# A nanobody on the helices of a bacterial decarboxylase

The starting design was a nanobody (VHH) modelled against a helical surface of 2-oxo-4-hydroxy-4-carboxy-5-ureidoimidazoline decarboxylase from Verrucomicrobiota.

Target sequence, possibly one domain of the enzyme: MISLSELNNLNTSAYVDALESLYEYSPWVVERSAASRPFTSIKSMQATLEGVIYAASDEEQLNLLVSHPDLAAKIEEISKLTDFSQSEQSRAGFASLPQDTLVAFRATLGAYREKFSHPFILCVSEHSAQEAIPILEARLQSSPKSERMACLAQVGRIGWHRLIQLVKS

Starting nanobody: QVQLVETGGGLVQAGGSLRLSCATSGFTFRAPLMGWYRQAPGKERELVASILLLGSTKYADSVKGRFTISRDNAKNTISLEMNSLKPDDTAVYYCNIEDLAKGGETNWGQGTQVTVSS

Residues are numbered sequentially along each chain, not by an antibody scheme. All structures and binding effects were computed, and none was tested experimentally.

The nanobody leaned on the target mainly through CDR2. The backbone from Leu53 to Ser56 hydrogen-bonded to target Glu137, as did the Ser56 side chain. Binder Leu52 lay against target Glu137 and Gln141, Leu53 met Ala104, and Leu54 nestled among Ala104, Phe105, Thr108, Ile133 and Glu137. In CDR1, Arg30 rested on target Gly110 and Ala111 and formed a salt bridge with Glu114. In CDR3, Leu100 touched target Leu140, and Ala101 touched Ala111.

Each candidate was made from the best design so far, called the baseline, and compared with it.

## L54I

L54I was predicted to diminish binding sharply. Binder Leu54 had fitted into the largely nonpolar patch around target Phe105 and Ile133, but with isoleucine the nanobody had no reliable placement. Isoleucine has the same volume and branches closer to the backbone, so it may have fitted the patch poorly or disturbed the backbone hydrogen bond to target Glu137.

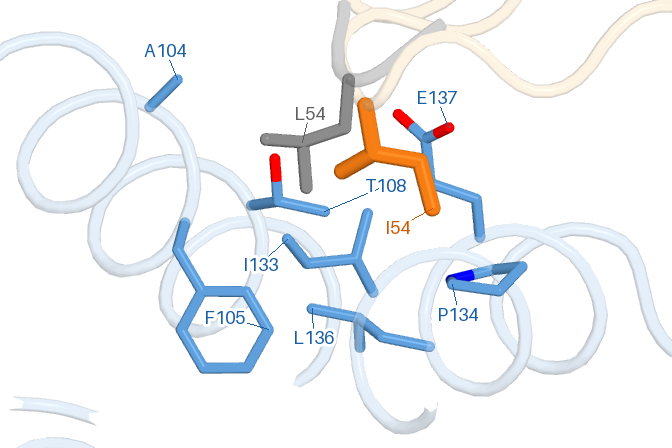
L54I is overlaid on the baseline pose, with the old side chain gray, the new one orange and target residues, including Phe105, Ile133 and Glu137, blue. Throughout, dashed lines are the polar contacts of just the one model drawn; the text follows the consensus of the predictions, so the two can differ.

## R30K, L53F, L54D and L100I

Together, R30K, L53F, L54D and L100I were predicted to be very harmful, and no convincing complex emerged. Aspartate at binder position 54 would have brought a negative charge into a nonpolar patch beside target Glu137, itself negative. That was a plausible cause, although it could not be separated from the other mutations.

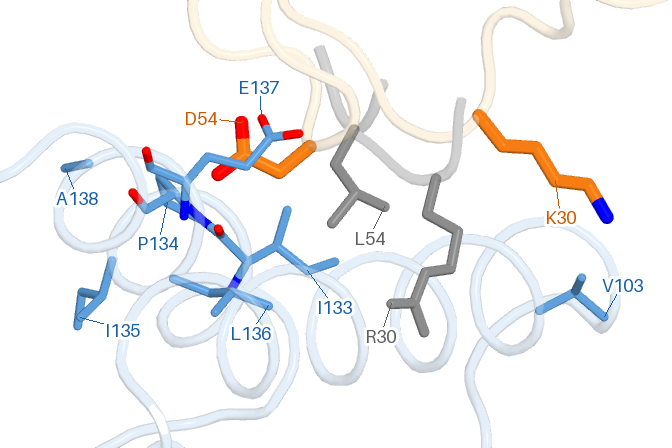
L54D and R30K are overlaid on the baseline pose with target Ile133, Leu136 and Glu137.

## S56N

Predicted affinity fell steeply with S56N. Binder Ser56 had engaged target Glu137 through both backbone and hydroxyl, whereas the mutant could not be placed with confidence. Asparagine also donates hydrogen bonds, but its longer amide probably could not reproduce that compact arrangement.

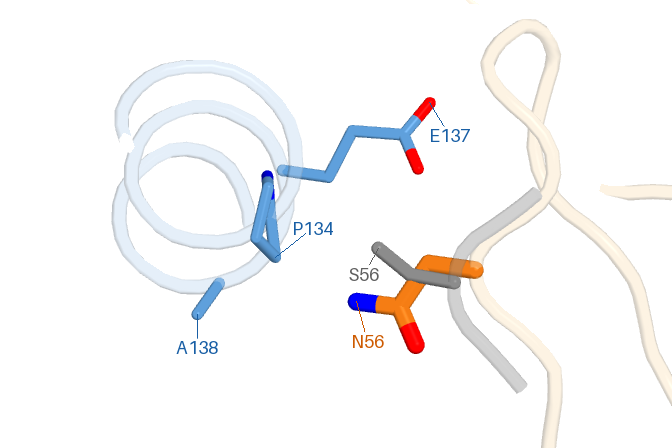
S56N is shown beside target Pro134, Glu137 and Ala138.

## R30N, L53G, L54N and L100M

The modelled interface deteriorated severely under R30N, L53G, L54N and L100M, leaving the binding position uncertain. The set removed the charge that had paired with target Glu114 and the leucines that had covered target Ala104. Glycine may also have loosened CDR2, and any of these changes could have contributed.

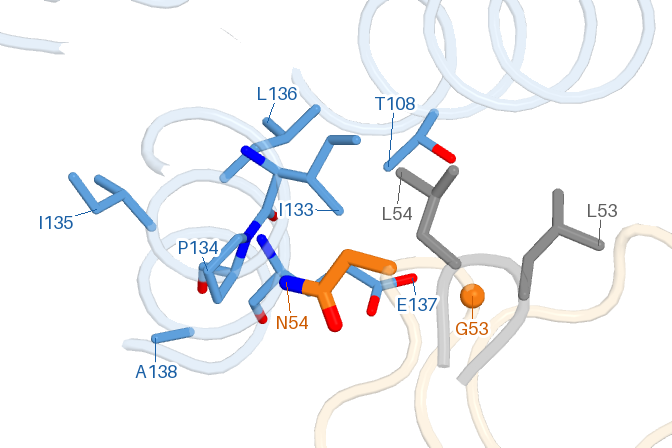
L54N and L53G are overlaid on the baseline pose near target Thr108, Ile133 and Glu137.

## R30L

R30L was predicted to be strongly harmful. Binder Arg30 had reached across target Gly110 and Ala111 to Glu114, and its replacement left no dependable pose. Leucine is shorter and uncharged, which suggested that this baseline relied on the reach or the charge of arginine.

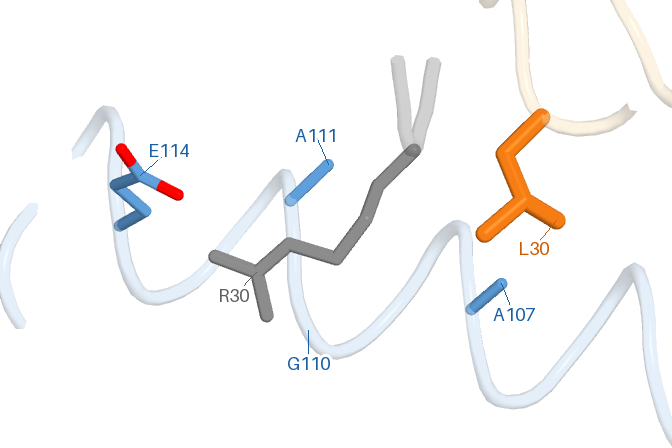
R30L is overlaid on the baseline pose beside target Gly110, Ala111 and Glu114.

## L52F, L53V, S56T and K102S

With L52F, L53V, S56T and K102S, predicted affinity fell far below the baseline, and the model found no clear way to dock. Binder Lys102 had only grazed target Glu114, while the other mutated residues had all engaged target Glu137. Added bulk and branching around that glutamate seemed the likelier problem, though no mutation was isolated.

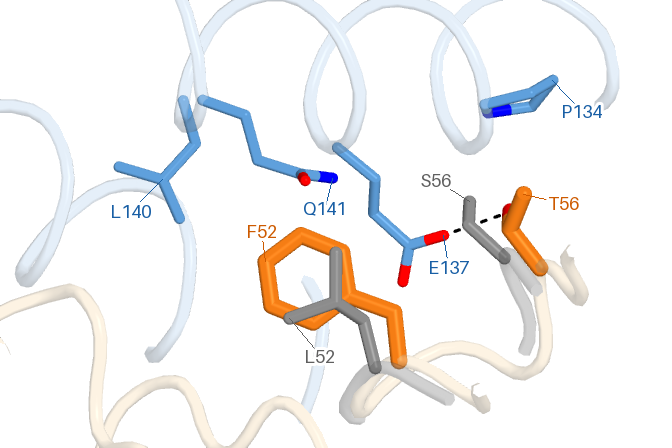
L52F and S56T appear with target Glu137, Leu140 and Gln141.

## A101S

A101S was predicted to be harmless, but it offered no gain and was not kept. Serine preserved the contact of binder Ala101 with target Ala111 and added one with Glu114. The site apparently accepted either small side chain, and the extra contact did not amount to a better design.

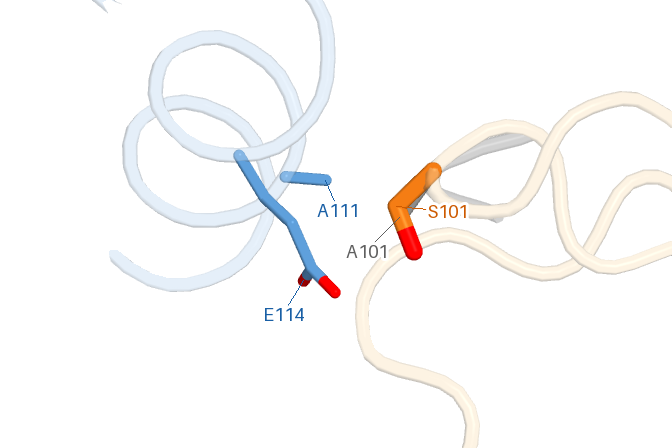
A101S is shown beside target Ala111 and Glu114.

## L54M

L54M was predicted to boost binding and entered the baseline. Binder Met54 touched the same target residues as leucine had (Ala104, Phe105, Thr108, Ile133 and Glu137) and kept the backbone hydrogen bond to Glu137. The contacts alone therefore did not explain the gain. A flexible, unbranched side chain may have settled into the patch more comfortably, a reading consistent with the poor result for isoleucine.

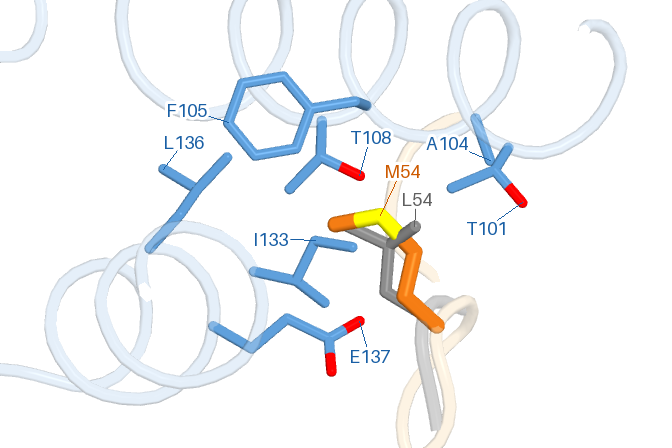
L54M appears among target Ala104, Phe105, Thr108, Ile133 and Glu137.

## K58N

The modelled interface deteriorated with K58N. Binder Lys58 had hydrogen-bonded to target Gln141 in the new baseline, whereas asparagine made no lasting contact. In this setting, the shorter side chain probably did not reach its partner.

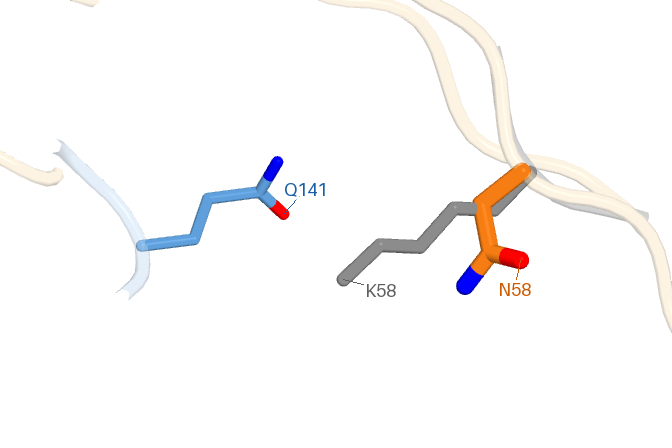
K58N is shown with target Gln141.

## G55Q

G55Q was predicted to diminish binding. In this baseline binder Gly55 only brushed target Glu137, and glutamine did the same, so the contacts gave no explanation. Glycine allows backbone angles that other residues find costly, and the loop may have benefited from that freedom here.

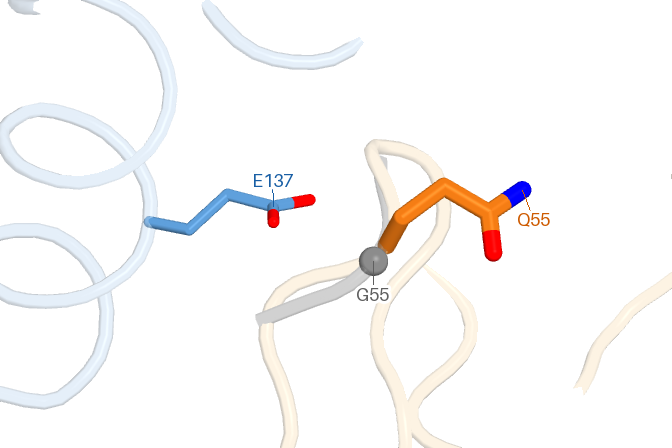
G55Q is shown with target Glu137.

## L53F

L53F brought a large fall in predicted affinity. Binder Leu53 had rested on target Ala104 while its backbone bonded to Glu137, but the mutant had no well-defined pose. Phenylalanine is also hydrophobic, so the likely difficulty was a rigid ring too large for the space against the helix.

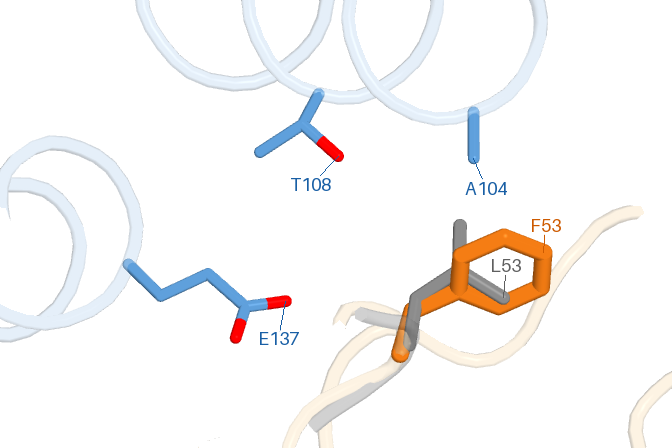
L53F is overlaid on the baseline pose near target Ala104, Thr108 and Glu137.

## R30K

Predicted affinity held about steady with R30K, and the baseline kept arginine. Binder Lys30 lost the contact with target Gly110 but still met Ala111 and formed the salt bridge with Glu114. Either long, positive side chain seemed adequate.

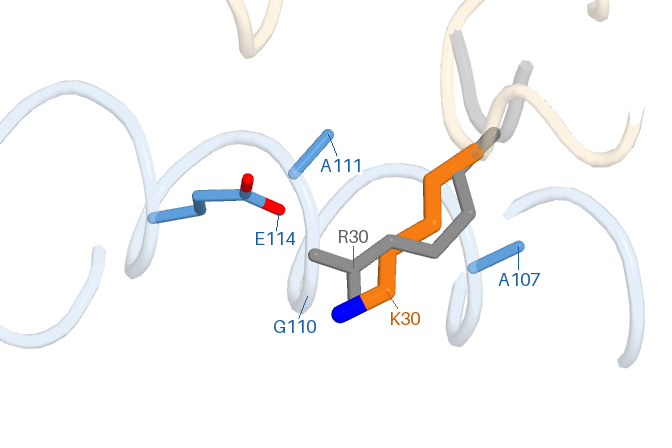
R30K appears beside target Gly110, Ala111 and Glu114.

## A31Y, L52K, M54N and S56Y

The combination of A31Y, L52K, M54N and S56Y was predicted to be highly harmful, and it gave no trustworthy complex. It replaced hydrophobic side chains at binder positions 52 and 54 with charged or polar ones, and put a large ring where Ser56 had bonded to target Glu137. Binder Ala31 had only skimmed target Ala111 and Leu140. The CDR2 changes were the stronger suspects, but their separate effects were unknown.

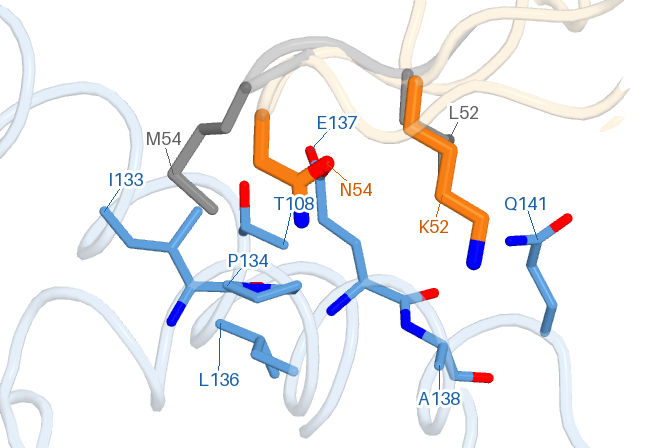
M54N and L52K are overlaid on the baseline pose near target Ile133, Glu137 and Gln141.

## R30K, L33K, L100I and K102N

Predicted affinity fell when R30K, L33K, L100I and K102N were combined, and the nanobody adopted a different pose. Binder residue 100 left target Leu140 and Gln141 for Tyr25 and Pro69, and binder Lys33 also met Tyr25. Lys30 lost the salt bridge and merely grazed target Asn63, while Asn102 had no stable partner. Since R30K alone had been neutral, the other mutations or their combination probably drove the move.

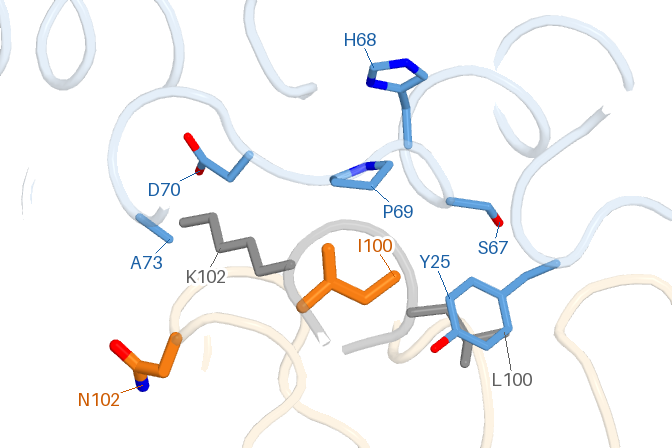
L100I and K102N appear near target Tyr25 and Pro69, with the old binder overlaid on the candidate's pose.

## R30T

R30T was predicted to be harmful. Binder Thr30 made only glancing contact with target Ala111 and Glu114, in place of arginine's packing and salt bridge. Alongside the leucine and lysine results, this suggested that length and positive charge mattered in the baselines used so far.

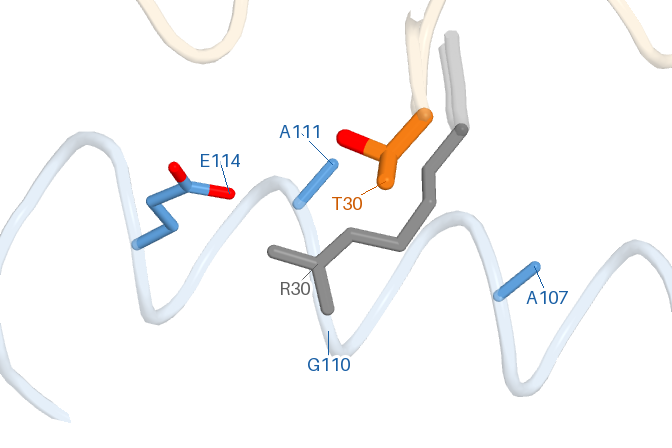
R30T is shown beside target Gly110, Ala111 and Glu114.

## L33I

The modelled interface improved with L33I, which joined L54M in the baseline. Binder residue 33 scarcely reached target Gln141 before or after, and the contact changes lay elsewhere in CDR1. Binder Ala31 gained packing against target Thr108. Arg30 gained a hydrogen bond to the backbone of target Gly110, while giving up its Ala111 contact and its salt bridge with Glu114. Isoleucine may have acted indirectly, reshaping the loop so that the salt bridge became dispensable.

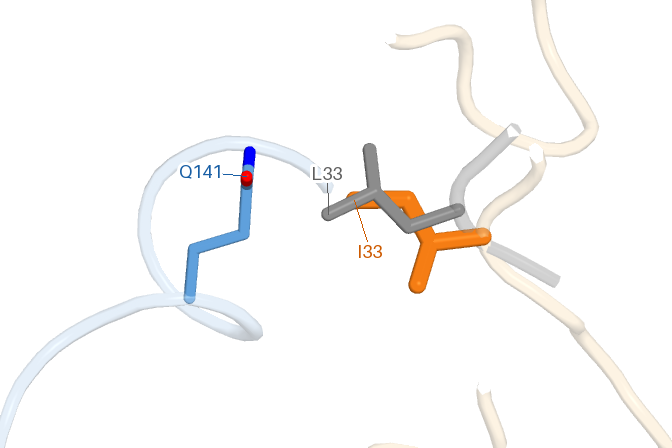
L33I is shown with target Gln141.

## M34W, G55Q, K58N and L100F

Predicted affinity rose with M34W, G55Q, K58N and L100F, and all four were carried forward. Where binder Leu100 had lain against only target Leu140, Phe100 also reached Ala111, Glu114 and Lys115. An aromatic ring can cover both nonpolar residues and the hydrocarbon stems of charged ones. Binder Asn58 hydrogen-bonded to target Gln141, which Lys58 had only brushed in this baseline. Gln55 stayed marginal to target Glu137, and Trp34, like the methionine before it, made no persistent target contact.

CDR1 shifted its contacts as well: Pro32 settled on target Ala111, while Arg30 released Gly110 and Ala31 released Thr108. The broader packing of Phe100 was an attractive explanation, but no candidate isolated it. G55Q and K58N had each been unfavorable alone, so their costs were either outweighed or altered by the new surroundings.

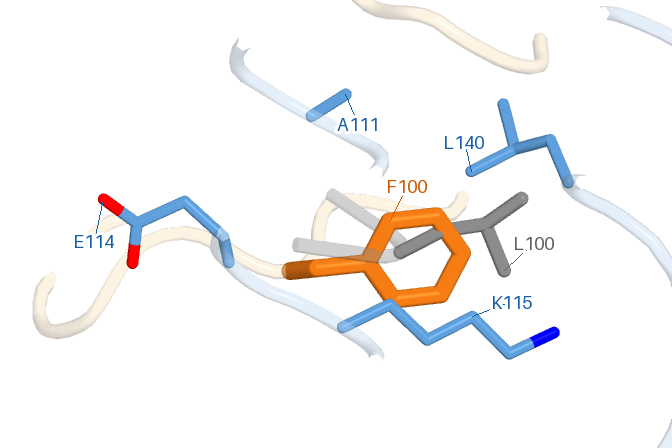
L100F appears among target Ala111, Glu114, Lys115 and Leu140, with the old binder overlaid on the candidate's pose.

## L52I

L52I was predicted to diminish binding greatly and was not kept. Binder Leu52 had lain against target Glu137 and Gln141, and with isoleucine no reliable pose remained. Branching next to the backbone may have distorted the start of the loop that held Glu137.

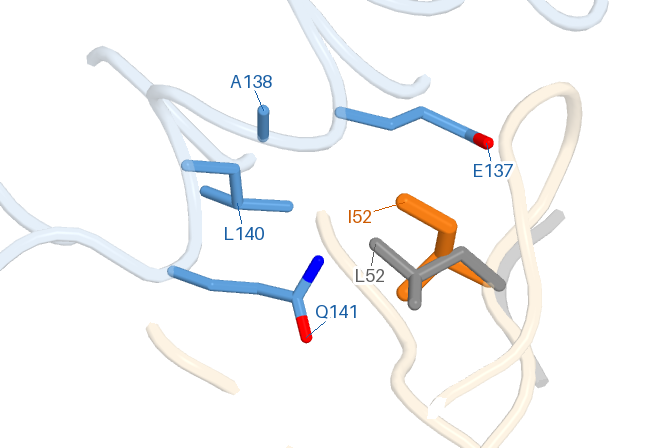
L52I is overlaid on the baseline pose near target Glu137, Leu140 and Gln141.

## The resulting design

The best design carried L33I, M34W, L54M, G55Q, K58N and L100F. It was predicted to be far better than the start, and its interface was modelled with confidence.

Final nanobody: QVQLVETGGGLVQAGGSLRLSCATSGFTFRAPIWGWYRQAPGKERELVASILLMQSTNYADSVKGRFTISRDNAKNTISLEMNSLKPDDTAVYYCNIEDFAKGGETNWGQGTQVTVSS

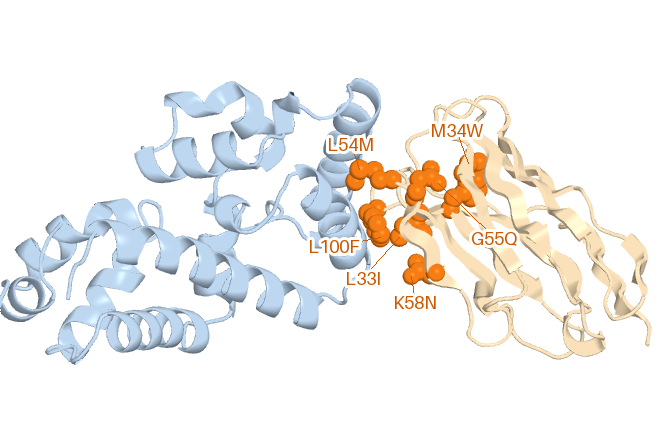
The whole final complex shows the target in pale blue and the binder in pale orange, with side chains that differ from the start as orange spheres.

## What the target favored

Above all, the predictions favored a CDR2 that held target Glu137 through the backbone of binder residues 53, 54 and 56 and the small hydroxyl of Ser56. Around it they preferred leucine at 52 and 53, and flexible, hydrophobic methionine at 54 against target Phe105 and Ile133. The best design extended this core with an aromatic ring at 100 between target Ala111 and Leu140, a hydrogen bond from Asn58 to target Gln141, and Pro32 on target Ala111, although these features arrived together.

In CDR1, isoleucine was favored at 33 despite making little contact. A long, positive side chain at 30 was preferred while it paired with target Glu114, but the best design no longer used that pairing. The predictions argued most clearly against isoleucine at 52 or 54, phenylalanine at 53, asparagine at 56 and leucine at 30. Every combination that put a polar residue at 54 or a larger one at 56 also fared badly. Near target Glu137, side-chain shape appeared to matter as much as chemical class.